# Side-chain replacements in a nanobody against a Deinococcus nuclease inhibitor

The site on this Deinococcus nuclease inhibitor mixes arginines, acidic residues and a tryptophan across helices and loops. A binder must repay the cost of stripping water from charges of both signs while also fitting the nonpolar surface between them.

Target sequence: MTPPPPIGIQPAPDDLARFAEAAGVTPLTLDLTRVDGRAELMSALARDLRLPAYFGRNWDALYDLLTDPDATPPAALHLLGWPDFQARHPQLAQALHDTLTDAQTSNAETGRALWVLA

Starting nanobody (VHH) sequence: EVQLVESGGRLVRTGGSLRLSCAASGDISSIQYMGWFRQAPGKEREVVAEIDIPSGSTWHADFVKGRFTISRDNAKNTVYLQMNSLKPEDTAVYYCAALTSLSPRGDYDHWGQGTQVTVSS

Folding the sequences together gives this model.
Amino acid sequence: MTPPPPIGIQPAPDDLARFAEAAGVTPLTLDLTRVDGRAELMSALARDLRLPAYFGRNWDALYDLLTDPDATPPAALHLLGWPDFQARHPQLAQALHDTLTDAQTSNAETGRALWVLA
Amino acid sequence: EVQLVESGGRLVRTGGSLRLSCAASGDISSIQYMGWFRQAPGKEREVVAEIDIPSGSTWHADFVKGRFTISRDNAKNTVYLQMNSLKPEDTAVYYCAALTSLSPRGDYDHWGQGTQVTVSS
Repeated sequence: MTPPPPIGIQPAPDDLARFAEAAGVTPLTLDLTRVDGRAELMSALARDLRLPAYFGRNWDALYDLLTDPDATPPAALHLLGWPDFQARHPQLAQALHDTLTDAQTSNAETGRALWVLA
Repeated sequence: EVQLVESGGRLVRTGGSLRLSCAASGDISSIQYMGWFRQAPGKEREVVAEIDIPSGSTWHADFVKGRFTISRDNAKNTVYLQMNSLKPEDTAVYYCAALTSLSPRGDYDHWGQGTQVTVSS
């Protein structure tokens, strides 16, 4: 019996790969340290979350893919550089946070694990 | 409410140049980002360039880097798209868009009517 991930951002573990293996999920790292704008954020999401080439580069499209088992695996997503990114781009950070937590809520209803770690 | 009016689209020859303008009016203090998008017949709309209005920072898609430049007149509520070295593949309807602080999901929430750019051989 595996409990669902808590909704919201949890503290990142010391070793993401060990955490993901123990949780039976794919470890992913979203590198926010050099993201400086909306379009770069969408590119980082596509690359780091391994999104399909048809990703629409908007928040609704991200939500749809994160809740689609054919598009994305259950995952432990580490937001690398999160506090600095929040300070630099608070509106983008809020939109990313809201989209990820909405996706977590929906995935929990279907038994899919999405951990959000920072 | 924010209103966006594009202008400047027309027919040009391959290798030519064109400047698109987008004038914003209304509740302009709510605007966080402005961008240029394009949509060719039978293709999905794609982002060409964006500008962060408070900071002035810009971003350009790889397929236009070195050829197109988004800019803003510091004294005006107008953004521009300078388009150089135009190719037939650049033929599309070009849209100006704004992302406001009131956007429910943080996506672009205001759009202009579009302006046609046609690049001929």

Every structure and outcome here reflects a computational prediction of the interface, not an experiment. Numbering is sequential along each chain and follows no antibody scheme. Target residues are always marked as such, and all others belong to the binder. Each variant is compared with the parent, the best design so far.

## S to D at position 103, R to Y at position 105

In CDR3, S103 has no stable contact, while R105 forms a salt bridge with target D60. The pair of replacements is expected to reduce affinity greatly, and no reliable complex emerges. Removing a positive charge and adding a negative one may be costly near that aspartate.

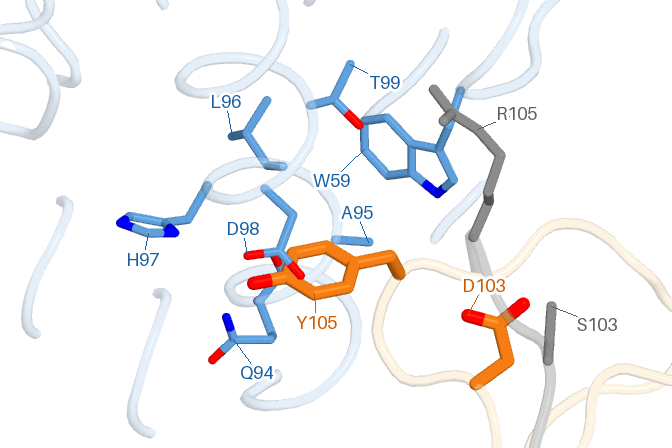
Y105 and D103 overlaid on the parent's pose near target W59, A95 and D98, with old side chains gray, new ones orange and target residues blue. In every panel, a dashed line is a polar contact in that particular model; only those that persist from model to model count as bonds in the text.

## Y to L at position 33, R to K at position 105

Y33 in CDR1 grazes target R38 and L92, and R105 pairs with target D60. This variant is expected to enhance affinity and becomes the parent. L33 rests against target R38 and A39, while K105 only brushes target W59 and A95. S57 gains a hydrogen bond to target E40, as does the G106 backbone to target R38, although E50 and Y108 lose that arginine. The smaller leucine may let the interface resettle, but its effect is not isolated.

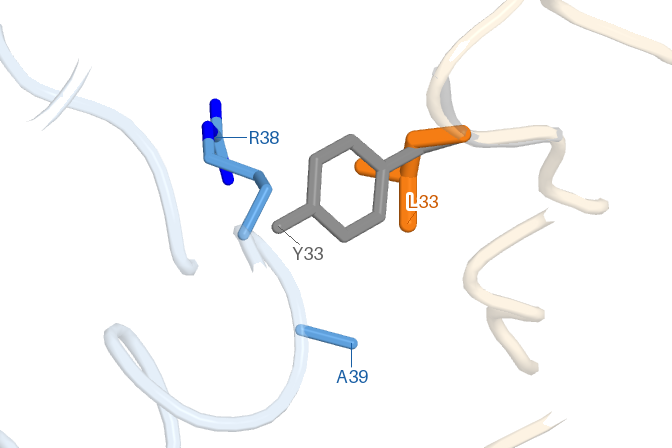
Y to L at position 33 beside target R38 and A39, with the old binder overlaid on the new pose.

## L to D at position 99, K to R at position 105

L99 in CDR3 lies against target R38, and K105 skims target W59 and A95. A large reduction in affinity is expected, with the binder's placement uncertain. Aspartate could attract the arginine, but position 99 may need to cover it with nonpolar surface instead.

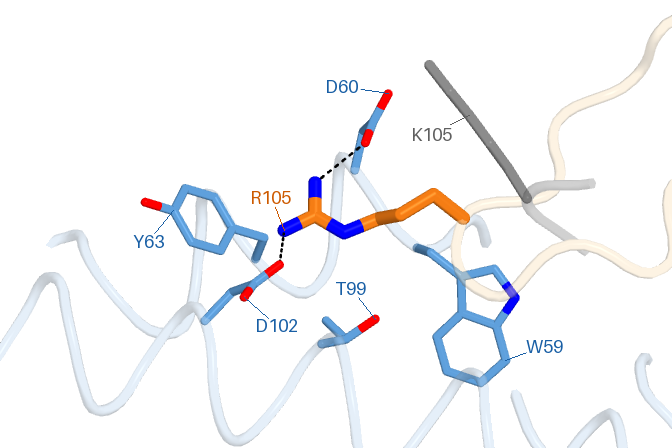
K to R at position 105, with target W59, D60 and Y63.

## E to D at position 50, W to K at position 59, S to N at position 101

In CDR2, E50 pairs with target R57 and binder W59 leans on it, while S101 in CDR3 grazes target Q91. These replacements are expected to reduce affinity sharply, leaving no dependable pose. The shorter acid may fail to reach the arginine, and lysine may repel it.

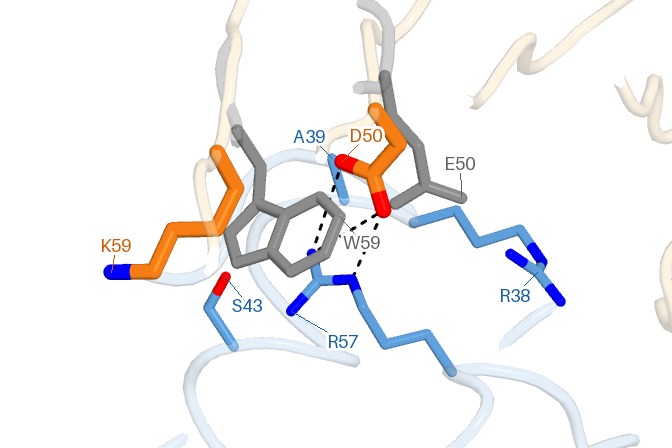
The replacements D50 and K59, with target R38, A39, S43 and R57.

## W to E at position 59, G to M at position 106

Binder W59 contacts target R57, and the G106 backbone hydrogen-bonds to target R38 and W59. Affinity is expected to fall steeply, and the new contacts cannot be assigned. Losing the aromatic ring, or crowding a close backbone approach with methionine, could be responsible.

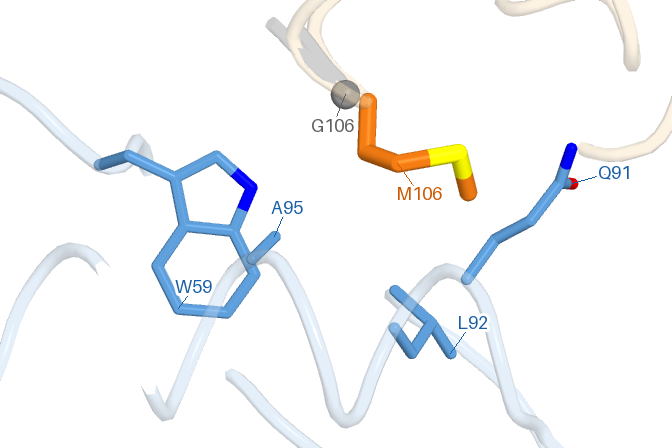
G to M at position 106, with target W59, Q91, L92 and A95.

## L to V at position 33, D to L at position 107

L33 touches target R38 and A39. D107 forms a salt bridge with target R38, lies against target N58 and W59, and hydrogen-bonds to the latter's backbone. The variant is expected to reduce affinity severely and has no trustworthy pose. A likely reason is that leucine's side chain can make neither polar interaction.

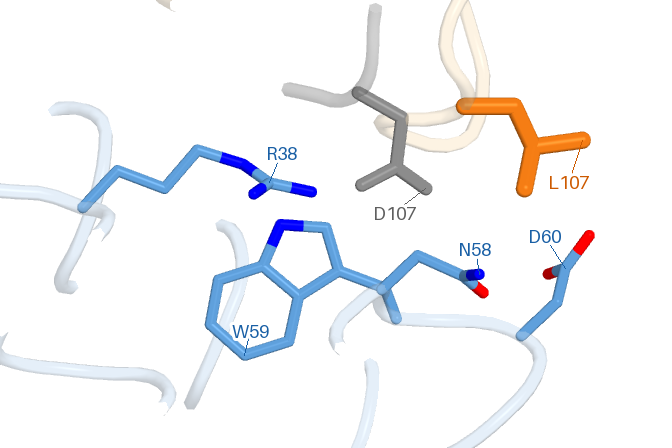
D to L at position 107, with target R38, N58, W59 and D60.

## L to M at position 33, L to E at position 99, K to V at position 105

Both leucines meet target R38, L33 also meets target A39, and K105 makes only glancing contacts. Greatly reduced affinity is expected, with no clear binding geometry. An acid again appears unsuited to position 99, although the other replacements may contribute.

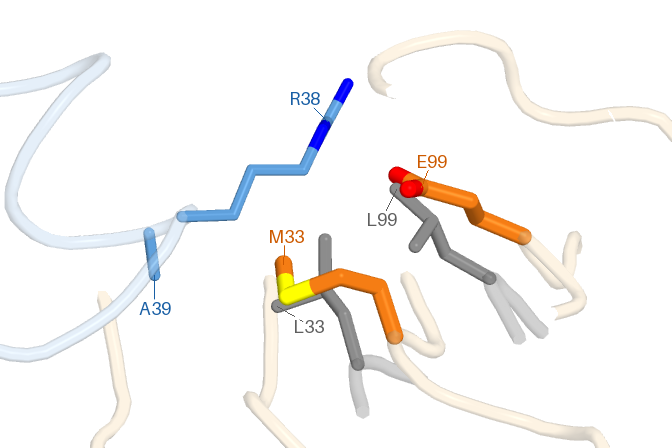
The replacements M33 and E99, with target R38 and A39.

## S to R at position 30, P to S at position 104, K to Y at position 105

S30 and P104 lack persistent contacts, and K105 brushes target W59 and A95. Together the replacements are expected to reduce affinity greatly, and the complex is poorly defined. The parent's contacts do not explain this, though proline may help shape CDR3.

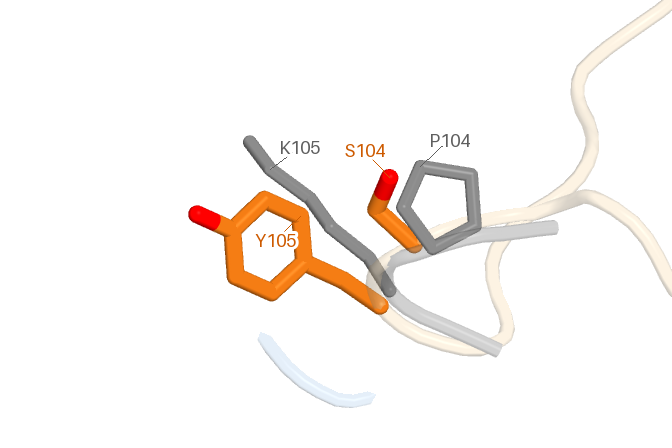
The replacements S104 and Y105, with no target residue near enough to draw.

## S to K at position 30, L to Y at position 33

S30 has no regular partner, whereas L33 contacts target R38 and A39. The expected effect is reduced affinity. K30 stays unengaged, and Y33 contacts target R38 and hydrogen-bonds to its backbone. Despite gains elsewhere, S57 loses target E40 and G106 loses its bond to target R38, suggesting that the bulky ring shifts the interface.

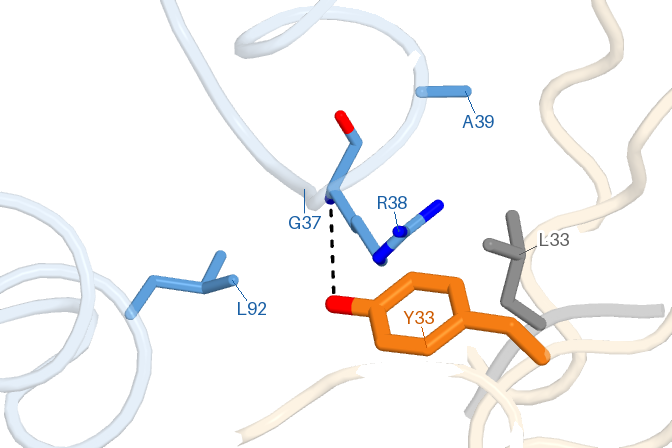
L to Y at position 33, with target G37, R38, A39 and L92.

## D to N at position 52, S to G at position 55, K to Y at position 105

In CDR2, D52 hydrogen-bonds to the backbone of target R38, and S55 grazes target D36. K105 touches the target only lightly. This combination is expected to reduce affinity sharply, and no convincing pose is found. Neutral asparagine may accept the backbone bond less well, but the causes cannot be separated.

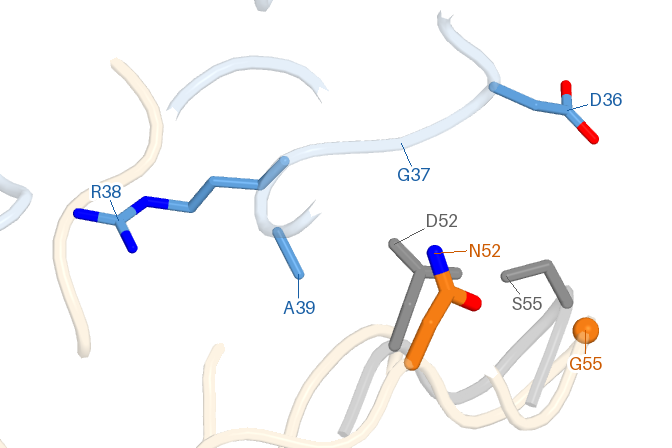
The replacements N52 and G55, with target D36, G37, R38 and A39.

## L to F at position 99, K to F at position 105

L99 rests on target R38, and K105 skims target W59 and A95. The two rings are expected to reduce affinity. F99 reaches target R38 and L92, while F105 remains marginal. E50 and Y108 regain target R38, but S57 loses target E40 and D107 loses target N58, so the added bulk may displace useful contacts.

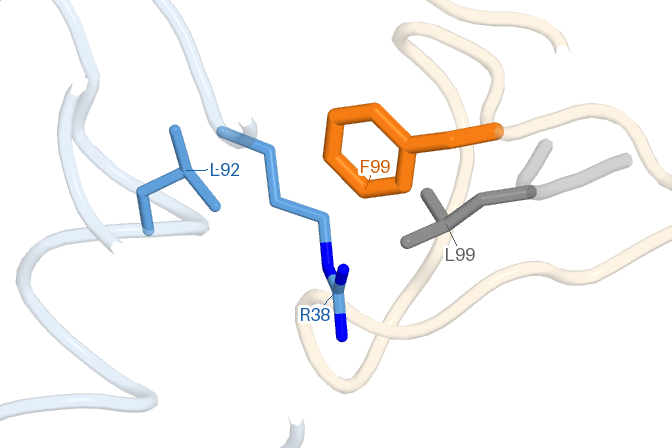
L to F at position 99, with target R38 and L92.

## I to T at position 28, L to Y at position 33

I28 makes no lasting contact, and L33 lies against target R38 and A39. Affinity is expected to decline. T28 finds no partner, and Y33 keeps only target R38. The bonds from S57 to target E40 and from G106 to target R38 vanish again, strengthening the inference that tyrosine fits poorly here.

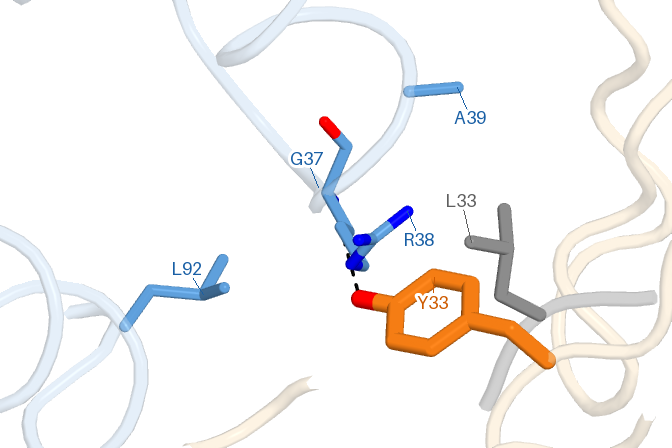
L to Y at position 33, near target G37, R38, A39 and L92.

## E to L at position 50, D to A at position 52, K to V at position 105

E50 pairs with target R57, D52 bonds to the backbone of target R38, and K105 makes slight contact. A large loss of affinity is expected, and the binder cannot be placed reliably. Removing both CDR2 acids probably leaves polar groups on the target without partners.

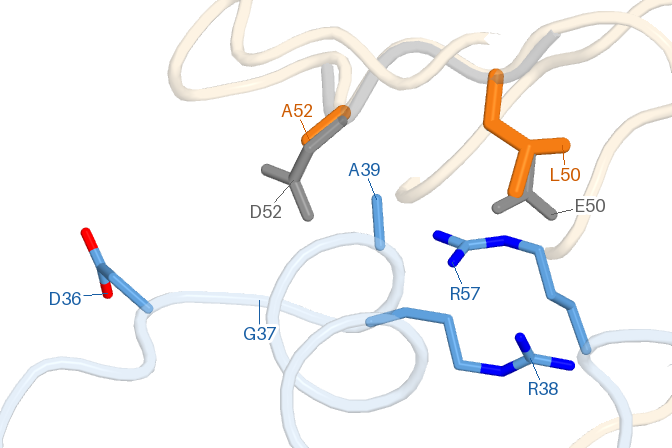
L50 and A52 overlaid on the parent's pose, with target G37, R38, A39 and R57.

## L to N at position 33, L to K at position 102

L33 meets target R38 and A39, while L102 has no consistent partner. The variant is expected to enhance affinity, and both replacements are carried forward. N33 keeps target R38, and K102 remains unengaged. Q32 gains a hydrogen bond to target Q91, D52 bonds to the backbone of target A39, and E50 pairs with target R38. A compact amide may suit these polar surroundings, though K102 could help indirectly.

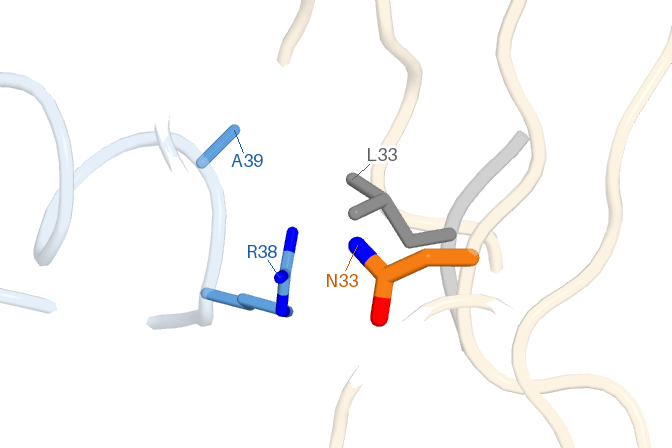
L to N at position 33, with target R38 and A39.

## S to F at position 29, P to S at position 54, S to K at position 57

Of these residues, only S57 has a steady contact, a hydrogen bond to target E40. Enhanced affinity is expected, making this variant the parent. K57 lies along target E40 and forms a salt bridge with it, and D52 regains the backbone of target R38. F29 and S54 find no stable partners, so the charge pair is a plausible but unisolated cause.

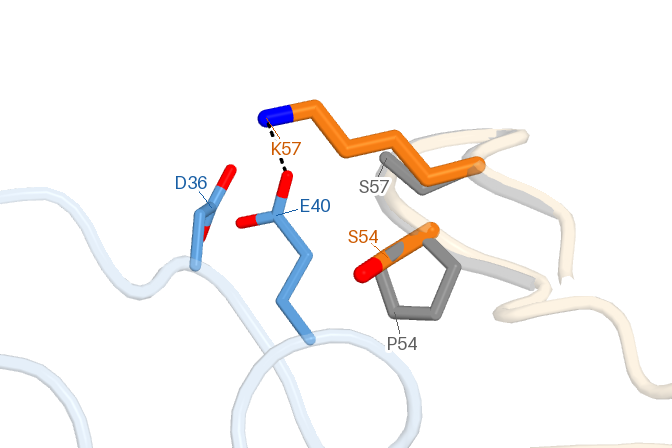
The replacements K57 and S54, with target D36 and E40.

## K to S at position 57, P to T at position 104, K to R at position 105

In this parent, K57 pairs with target E40 and K105 with target D60, while P104 is unengaged. The replacements are expected to reduce affinity. R105 preserves its salt bridge and T104 adds no stable contact. S57 touches and hydrogen-bonds to target E40, which may not make up for the lost charge.

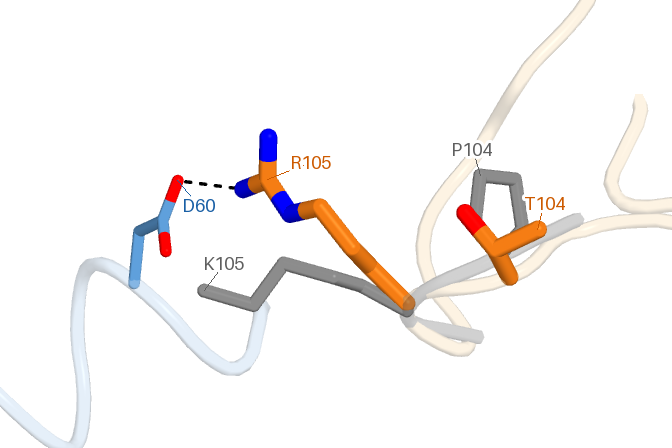
The replacements R105 and T104, with target D60.

## K to T at position 57, Y to V at position 108

K57 pairs with target E40, and Y108 in CDR3 rests on target R38. Reduced affinity is expected. T57 hydrogen-bonds to target E40, but V108 and the G106 backbone lose target R38. Extra packing by E50 and D52 apparently cannot offset the missing charge and ring.

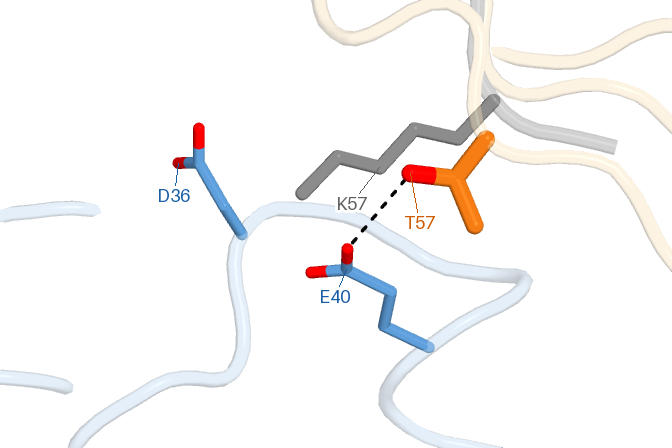
K to T at position 57, with target D36 and E40.

## The resulting design and what the target favors

The best design carries F29, N33, S54, K57, K102 and K105. Its interface is confidently modelled, and its affinity is expected to be greatly enhanced over the start.

Final sequence: EVQLVESGGRLVRTGGSLRLSCAASGDIFSIQNMGWFRQAPGKEREVVAEIDISSGKTWHADFVKGRFTISRDNAKNTVYLQMNSLKPEDTAVYYCAALTSKSPKGDYDHWGQGTQVTVSS

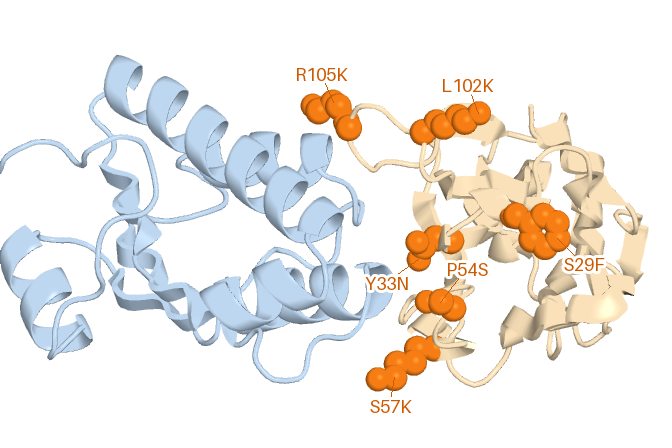
The final complex, with the target pale blue, the binder pale orange and side chains that differ from the start as orange spheres.

The predictions favor surrounding target R38 with both charge and packing: acids at binder positions 50 and 107, leucine at 99, tyrosine at 108 and a compact residue such as asparagine at 33. D52 and the G106 backbone add hydrogen bonds. Around this core, binder V47, E50 and W59 engage target R57, and Q32 reaches target Q91. Lysine at 57 complements target E40, while a positive side chain at 105 can pair with target D60.

The predictions disfavor variants that remove the interface acids, put an acid at 99, add aromatic bulk at 33, 99 or 105, neutralize position 57, or replace binder W59, P104 or G106. Because every variant combines replacements, each preference at a single position remains an inference.